Client: How does a minibinder grip a site that combines a strand's polar backbone with greasy side chains and a pair of acidic residues? The target is the NADH-dependent butanol dehydrogenase BdhA.

Target: MPNPHIDLVRNLIDQARAADVDFILAVGGASSFDTAKAVGVGLEYDGDVWDLFTGVAEPQSSVSVGVISTIPGSGSEVSDCAVLQQGHDKRALENRIVIPKFAIVNPEYSRTAPYRYQAAAVADLAVGFLEPYFTAKDHLESEDRLLEGGLKAALVAGRRFVEDPQDLKNRTELHWLSATMFNHCFLATGSENDWTTHRIEHELGGEFDVIHGEGISAILPSIIRYVARRQPKRYAQLAVRVFDADPYDNDAEQLANYFANRIEEHFKAFGLATSLHELGIAESSIEHVADRLTLNGSKTVGNYSPLDRNDVIAVLRLAY

Starting binder: VLILKFNNFRILIMVEGENEEEERKLMEALEEAFEKAEERSEEDDFEDMMNDVADAIDAFFRQR

Backbone model:
């Protein structure tokens, strides 16, 4: 299951209460970690756990969670975030209470994970370094450089993964990048992550049950291309700093599109979808997705370059 | 899903695999690992207990 569903969580809460559970251990990847986090807060909440994911209530405490990672990429093993789905409605809880008490990360454990899940995890890592890079507030040079380095390392590790999925040194790199991503971004910026890519992917994942990282790879190049039309400078900086583009040969929008092209090339080399069509998502679904994301046009998506309903439709059509 | 007692804890254990068969095999292996770890553990300290469990789980994954 690519996303944790509410019915499983409710059932686990009932079982855990009946057995007087006082610790939760999750072995796997983001889905199992998020399930454990949801059960942990749900056990110490008097209402339905869904309240905590919709913002009806805030968690006050949790049964302790420990995790053993066998699939790298999400950072959920160290993060303050959990995602839960009810029907087609996918919501995130972001609260320090859900951070696992420990994470055991051994690169040998992920050797048997399916190739496609591991490749999708690389896309998840890449976007993880981009989300805090694109904030509406002032940037720190040090944070920019760390995020650029993280993105470069993730792309190198992805290429090496394709060449030899079993290489232990590279598997160590992938797992460490996952943990490192969350340990830096929330401390440095003083502002919110962009979240454009994740919010669009969450809607696609909720409606179509796609693998999270492949939902990202399908839309990220098109998001970059669309946003670059109006806010190209930070994408242009990434083209120069991450891909060694010449800053004097092209204007900012051209450099930003070059960045999108290079990201897309990497995702294709990893064997990931780079279009909605490749995911089997019908073009006729685009307006429905945009309506749900923007609450029928009443709100925008993302913090860097807020996208209204028509912007979301245009992005998804570019990604088709 | 497995609920077990290990030392003084009542632990809910969940696993993520590619399919139900893989999840079942992993759960069975984890249950065996906890049983072996408990046989070797004489400490009540939570940290020592989890180190023993981690060692047993590590041994399991190295044999795969």
């Amino acid at each position: 299951m690519p996303n944790p569903h509410i019915d499983l969580v409710r059932n686990l809460i009932d079982q855990a209460r009946a057995a007087d559970v006082d610790f939760i251990l999750a072995v796997g990847g983001a889905s199992s970690f998020d399930t454990a986090k949801a059960v942990g807060v749900g056990l110490e909440y008097d209402g339905d756990v869904w309240d905590l994911f919709t913002g009806v209530a805030e968690p006050q405490s949790s049964v302790s969670v420990g995790v053993i990672s066998t699939i790298p990429g999400s950072g959920s093993e160290v993060s303050d975030c959990a995602v839960l789905q009810q029907g087609h409605d996918k919501r995130a809880l972001e609260n320090r209470i859900v951070i696992p008490k420990f994470a055991i990360v051994n690169p040998e454990y992920s050797r048997t994970a399916p190739y496609r899940y591991q490749a999708a995890a690389v896309a998840d890592l890449a976007v993880g370094f981009l989300e805090p890079y694109f904030t509406a507030k002032d940037h720190l040079e040090s944070e920019d450089r760390l995020l650029e380095g993280g993105l470069k390392a993730a792309l190198v590790a992805g290429r090496r993964f394709v060449e030899d999925p079993q290489d232990l040194k590279n598997r160590t790199e992938l797992h460490w990048l996952s943990a490192t991503m969350f340990n830096h971004c929330f401390l440095a910026t003083g502002s919110e992550n962009d979240w454009t890519t994740h919010r669009i992917e969450h809607e696609l994942g909720g409606e179509f049950d796609v693998i999270h990282g492949e939902g990202i790879s399908a839309i990220l190049p098109s998001i970059i291309r669309y946003v670059a039309r109006r806010q190209p400078k930070r994408y242009a900086q990434l083209a120069v700093r991450v891909f060694d583009a010449d800053p004097y040969d092209n204007d900012a929008e051209q450099l930003a599109n070059y960045f999108a092209n290079r990201i897309e090339e990497h995702f294709k080399a990893f064997g990931l979808a780079t279009s909605l069509h490749e995911l089997g998502i019908a073009e006729s679904s685009i307006e429905h997705v945009a309506d749900r994301l923007t609450l029928n046009g009443s709100k925008t998506v993302g913090n860097y370059s807020p996208l209204d309903r028509n912007d979301v439709i245009a992005v998804l059509r570019l990604a088709y | 899903v497995l609920i077990l007692k290990f030392n003084n804890f009542r632990i809910l254990i969940m696993v993520e695999g590619e399919n139900e068969e893989e999840e079942r095999k992993l759960m069975e292996a984890l249950e065996e690992a906890f049983e072996k770890a408990e046989e070797r553990s004489e400490e009540d300290d939570f940290e020592d207990m989890m180190n023993d469990v981690a060692d047993a789980i590590d041994a399991f994954f190295r044999q795969r």

Consultant: The binder's second strand hydrogen-bonds along the target backbone from Asp22 to Val27, while its second helix lies against target Phe102 and Tyr109. Every structure here, and every gain or loss in binding, is a computational estimate rather than a measurement.

Client: The first step edits the binder with Val1 to Ser, Ala54 to Ile and Asp58 to Ser. What happens?

Consultant: Predicted binding is stronger, making this the working design. Ile54 rests against target Ile104, which alanine hardly reached, and Ser58 hydrogen-bonds to target Tyr109. These gains may outweigh the loosened contact between position 1 and target Leu12.

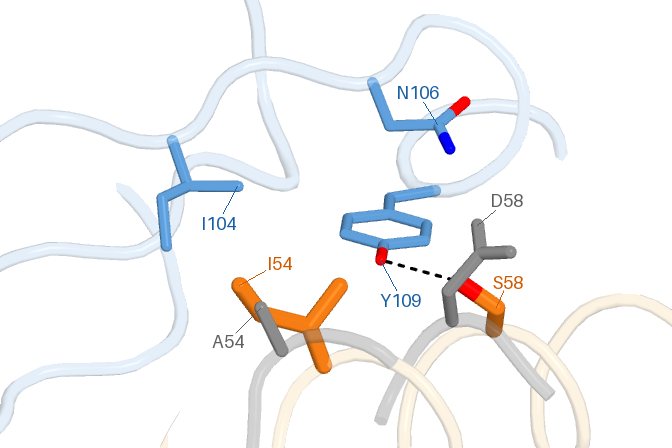
Asp58 to Ser and Ala54 to Ile near target Ile104 and Tyr109, with old side chains gray, new ones orange and target residues blue. In every panel, a dashed line is a polar contact in that particular model; a bond that most other predictions lack is treated as absent in the text.

Client: What about Ile13 to Val, Glu16 to Leu, Glu18 to Leu and Ser58 to Met?

Consultant: Predicted binding is much weaker, so these are dropped. Position 16 loses its hydrogen bonds to target Val27, Gly29 and Ser32, position 18 leaves target Pro114, and Met58 trades the bond to target Tyr109 for nonpolar contacts. The new packing apparently cannot compensate.

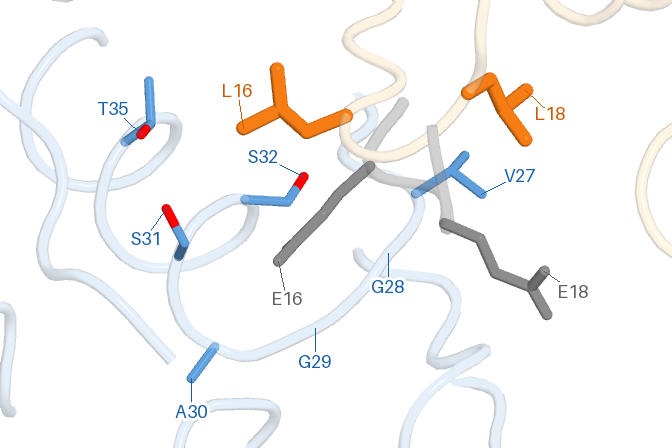
Glu16 to Leu and Glu18 to Leu, with target Val27, Gly29 and Ser32.

Client: And Met14 to Ile, Asn19 to Thr, Met49 to Phe and Ile57 to Val?

Consultant: Predicted binding improves, and all four carry forward. Ile14 keeps methionine's contacts with target Thr35 and Ala36 and adds Leu12, Ile24 and Ser32. Its branched, nonpolar shape suits a strand and plausibly fills this hollow better, though the edit is not isolated. Val57 keeps the same partners, and positions 19 and 49 make no lasting target contact.

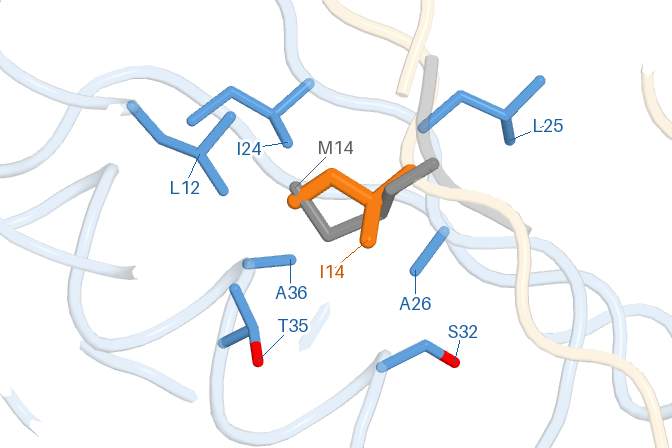
Met14 to Ile among target Leu12, Ile24, Thr35 and Ala36.

Client: Next, Ile3 to Thr and Glu16 to Met?

Consultant: The pair reduces predicted binding and is set aside. Ile3 lay against target Gln15, Ala19 and Val21, whereas the smaller, polar threonine only grazes Gln15. Met16 keeps the backbone pairing with target Val27 but loses glutamate's bonds to Gly29 and Ser32.

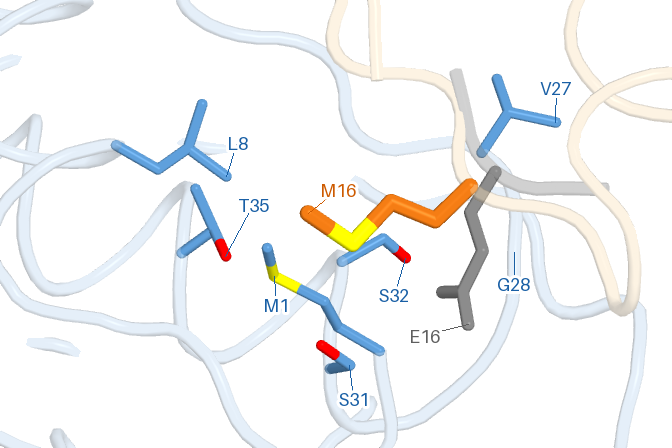
Glu16 to Met beside target Val27, Ser31 and Ser32.

Client: What if Glu16 to Met comes with Gly17 to Leu?

Consultant: Predicted binding is stronger, and both join the working design. Met16 again gives up hydrogen bonds while resting on target Ser31 and Ser32, and Leu17 reaches target Thr70, where glycine offered no side chain. Either that contact or retaining binder Ile3 could explain the difference from the previous step.

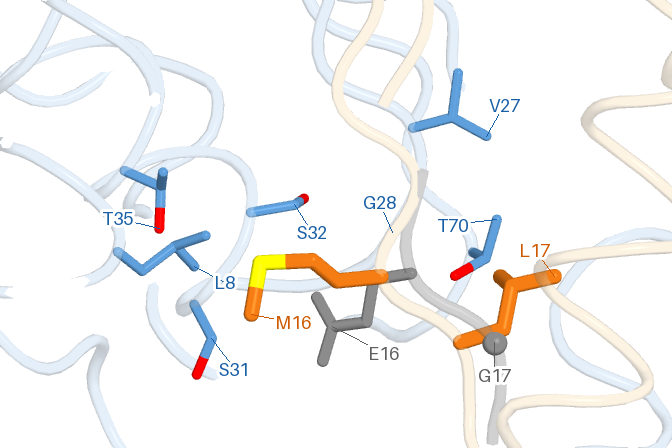
Glu16 to Met and Gly17 to Leu, with target Ser31, Ser32 and Thr70.

Client: How do Arg10 to Asn, Ile14 to Ser and Val53 to Tyr fare?

Consultant: Predicted binding falls sharply, and the working design stands. Asn10 cannot form arginine's salt bridges to target Asp20 and Asp22, Ser14 loses isoleucine's nonpolar contacts, and Tyr53 finds no stable partner. Backbone pairing survives at 10 and 14, suggesting that side chains matter on top of it.

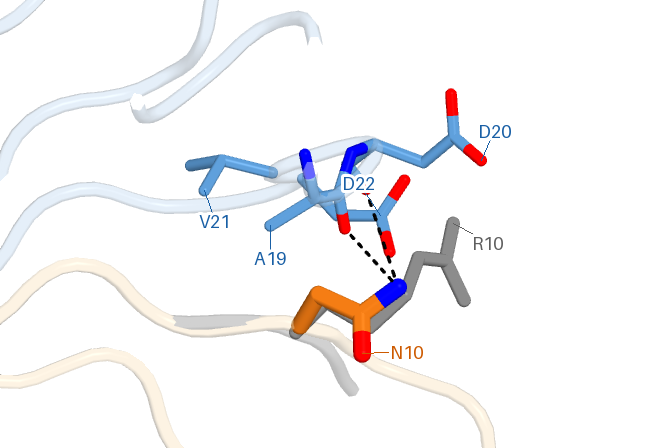
Arg10 to Asn near target Asp20 and Asp22.

Client: Then Ile3 to Thr, Leu30 to Phe and Glu35 to Asp?

Consultant: Predicted binding is weaker, so none is kept. Thr3 hydrogen-bonds to target Gln15 but loses Val21, while the other two have little or no target contact. Both steps containing Thr3 lose ground, hinting that this patch prefers a nonpolar side chain.

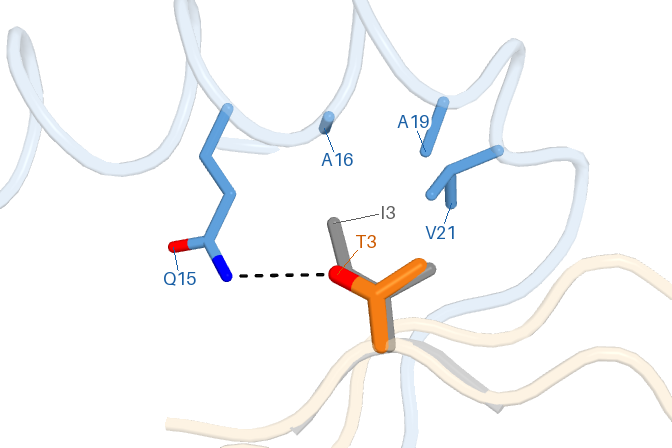
Ile3 to Thr beside target Gln15, Ala19 and Val21.

Client: What comes of Asn8 to His, Phe9 to Met and Met50 to Val?

Consultant: They lower predicted binding and are discarded. Met50 spanned target Leu25 and Phe102, but the shorter valine reaches only Phe102. That may cost more than Met9 gains against target Phe23. Position 8 stays peripheral.

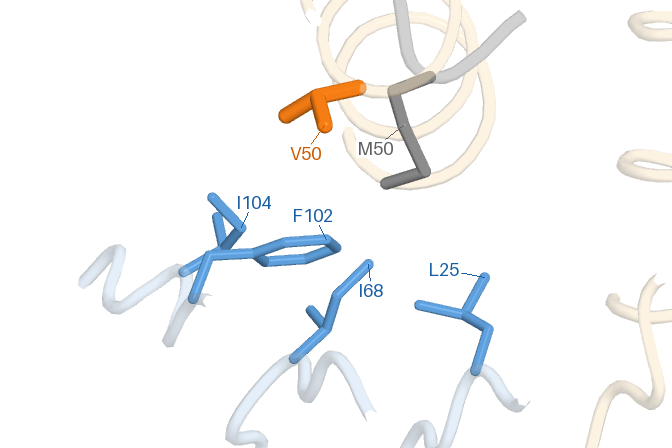
Met50 to Val, with target Leu25 and Phe102.

Client: And Phe9 to Tyr, Phe46 to Gly, Phe61 to Tyr and Arg64 to Leu?

Consultant: Predicted binding is reduced, and nothing carries forward. Gly46 removes a ring that lay against target Phe23 and Phe102, and glycine may also loosen the helix. Tyr61 and Leu64 gain backbone hydrogen bonds to target Arg111, but arginine's bond to target Thr112 disappears.

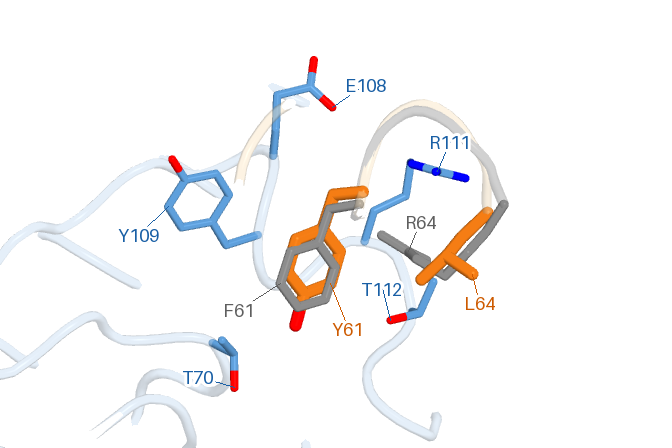
Phe61 to Tyr and Arg64 to Leu near target Tyr109, Arg111 and Thr112.

Client: Suppose the step is Met16 to Glu with Met50 to Val?

Consultant: Weaker predicted binding follows, so both methionines stay. Glu16 hydrogen-bonds to target Ser31 and Ser32, yet Val50 again loses target Leu25. The repetition points toward position 50, without clearing glutamate.

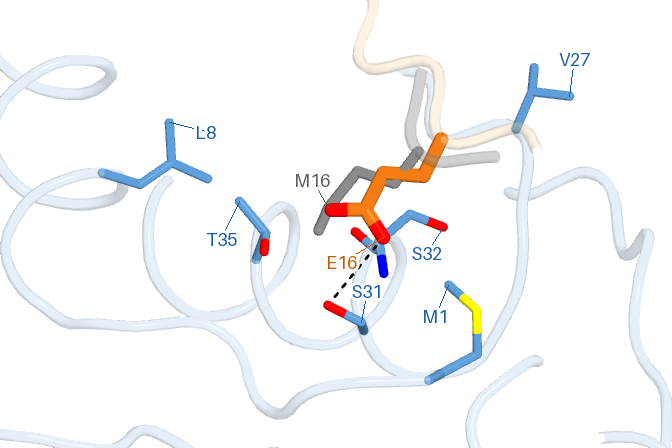
Met16 to Glu beside target Ser31 and Ser32.

Client: What of Ile11 to Val, Met16 to Tyr, Leu26 to Asp and Arg64 to Met?

Consultant: Predicted binding is greatly reduced, and the set is dropped. Bulky Tyr16 exchanges target Ser32 for Pro2, and Met64 loses the hydrogen bond to target Thr112. Val11 still meets target Phe23. These modest shifts hardly explain so large a fall, though a charge at 26 might disturb the binder's fold.

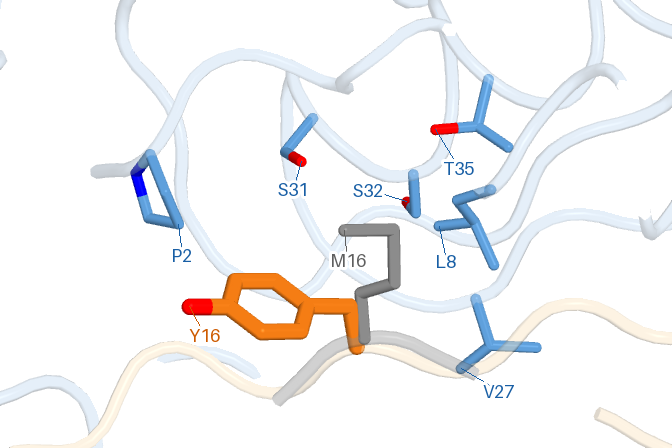
Met16 to Tyr, with target Pro2, Ser31 and Ser32.

Client: How about Leu12 to Phe, Glu18 to Lys, Leu26 to Ala and Phe61 to Asn?

Consultant: Predicted binding is far weaker, leaving the working design in place. Binder Phe12 adds target Gln15 and Ala16, but binder Ile3 loses Gln15 and Val21, possibly through crowding. Lys18 largely withdraws from target Pro114 and Tyr117, and both Asn61 and Leu17 lose target Thr70.

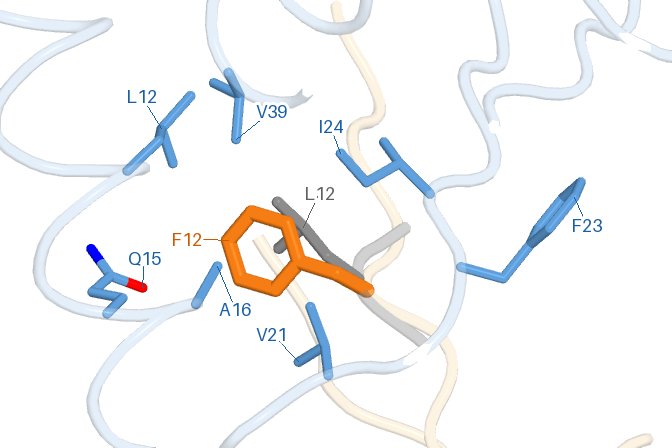
Binder Leu12 to Phe among target Leu12, Gln15, Ala16 and Val21.

Client: And Ile3 to Val, Arg10 to Phe and Phe46 to Leu?

Consultant: This step reduces predicted binding and is not kept. Val3 preserves isoleucine's partners, so the likelier costs are Phe10, which has no charge to offer target Asp20 and Asp22, and Leu46, which no longer holds target Phe23 and Phe102.

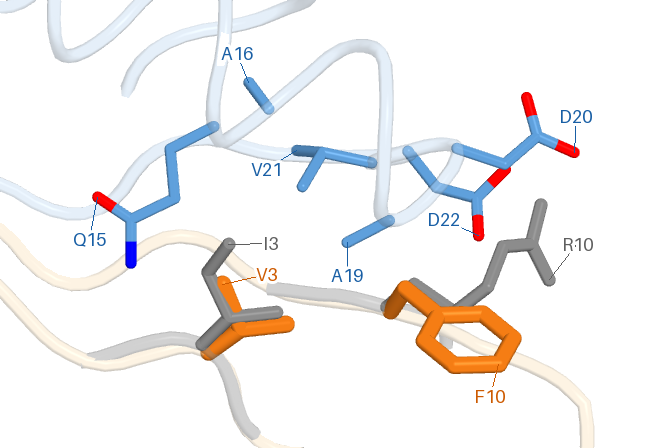
Arg10 to Phe and Ile3 to Val near target Gln15, Asp20, Val21 and Asp22.

Client: What follows from Arg10 to His, Leu12 to Trp, Met50 to Phe and Phe61 to Ile?

Consultant: Predicted binding drops steeply, so all are rejected. The binder cannot be placed reliably, so its new contacts are unknown. Losing the charge at 10 and enlarging the side chains at 12 and 50 are possible causes.

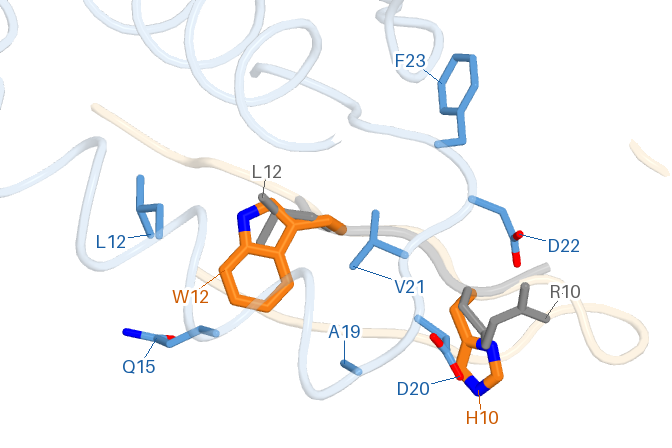
Binder Leu12 to Trp and Arg10 to His, with target Leu12, Asp20 and Asp22.

Client: Next, Phe9 to Lys, Leu12 to Lys and Met16 to Val?

Consultant: Predicted binding is weaker, and the working design remains. Lys12 hydrogen-bonds to target Gln15 but loses Ile24, bringing charge into a mostly greasy patch that probably disfavors it. Lys9 meets target Asp22, while Val16 swaps target Ser31 for Met1.

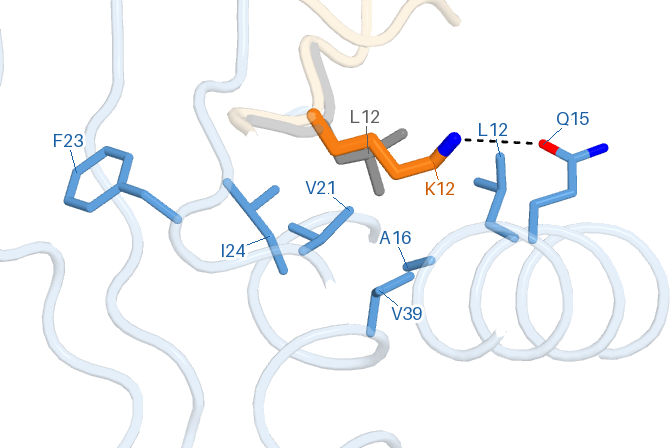
Binder Leu12 to Lys near target Gln15, Val21 and Ile24.

Client: And Arg10 to Tyr, Ile11 to Asp, Met16 to Val and Leu17 to Gln?

Consultant: Predicted binding is much reduced, and none is retained. No dependable bound structure emerges to explain it. Plausibly, removing arginine and adding an acid near target Asp20 and Asp22 turns attraction into repulsion, while aspartate poorly replaces isoleucine against target Phe23.

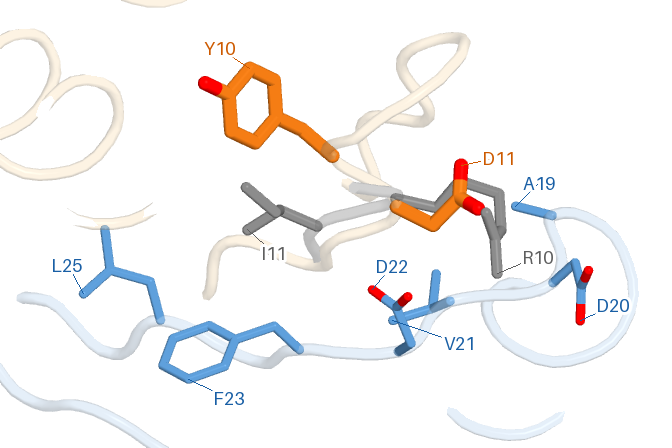
Arg10 to Tyr and Ile11 to Asp, with target Asp20, Asp22 and Phe23.

Client: Which design comes out best overall?

Consultant: The one from the fifth step, with a confidently modelled interface and far stronger predicted binding than the start. It carries Val1 to Ser, Met14 to Ile, Glu16 to Met, Gly17 to Leu, Asn19 to Thr, Met49 to Phe, Ala54 to Ile, Ile57 to Val and Asp58 to Ser.

Final binder: SLILKFNNFRILIIVMLETEEEERKLMEALEEAFEKAEERSEEDDFEDFMNDVIDAVSAFFRQR

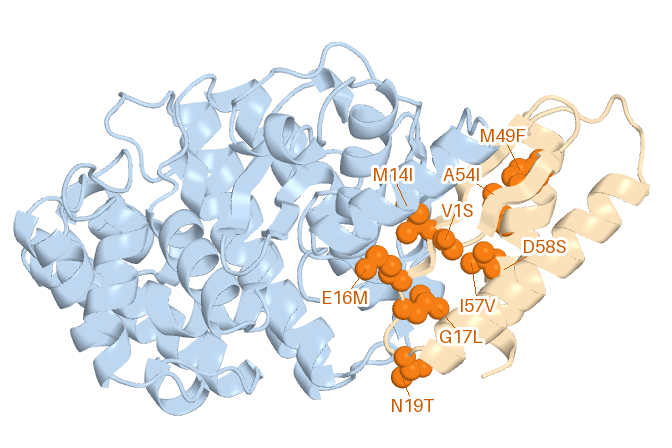
The whole final complex, with the target pale blue, the binder pale orange and side chains that differ from the start as orange spheres.

Client: So what does this target want from a binder?

Consultant: The predictions favor a strand paired with target Asp22 through Val27, with arginine at binder position 10 facing the two aspartates. They favor aliphatic side chains at 3, 11, 12 and 14, and methionine at 16 together with leucine at 17. On the helix, they favor aromatic rings at 46 and 61, methionine's reach at 50 and branched nonpolar residues at 54 and 57, with hydrogen bonds from 58 and the terminal 64 to target Tyr109 and Thr112.

Because the edits come in groups, each preference is an inference. The changes to avoid appear to be losing the charge at 10, putting polar residues at 3, 11, 12 or 14, adding large rings at 12 or 16, and shrinking 46 or 50.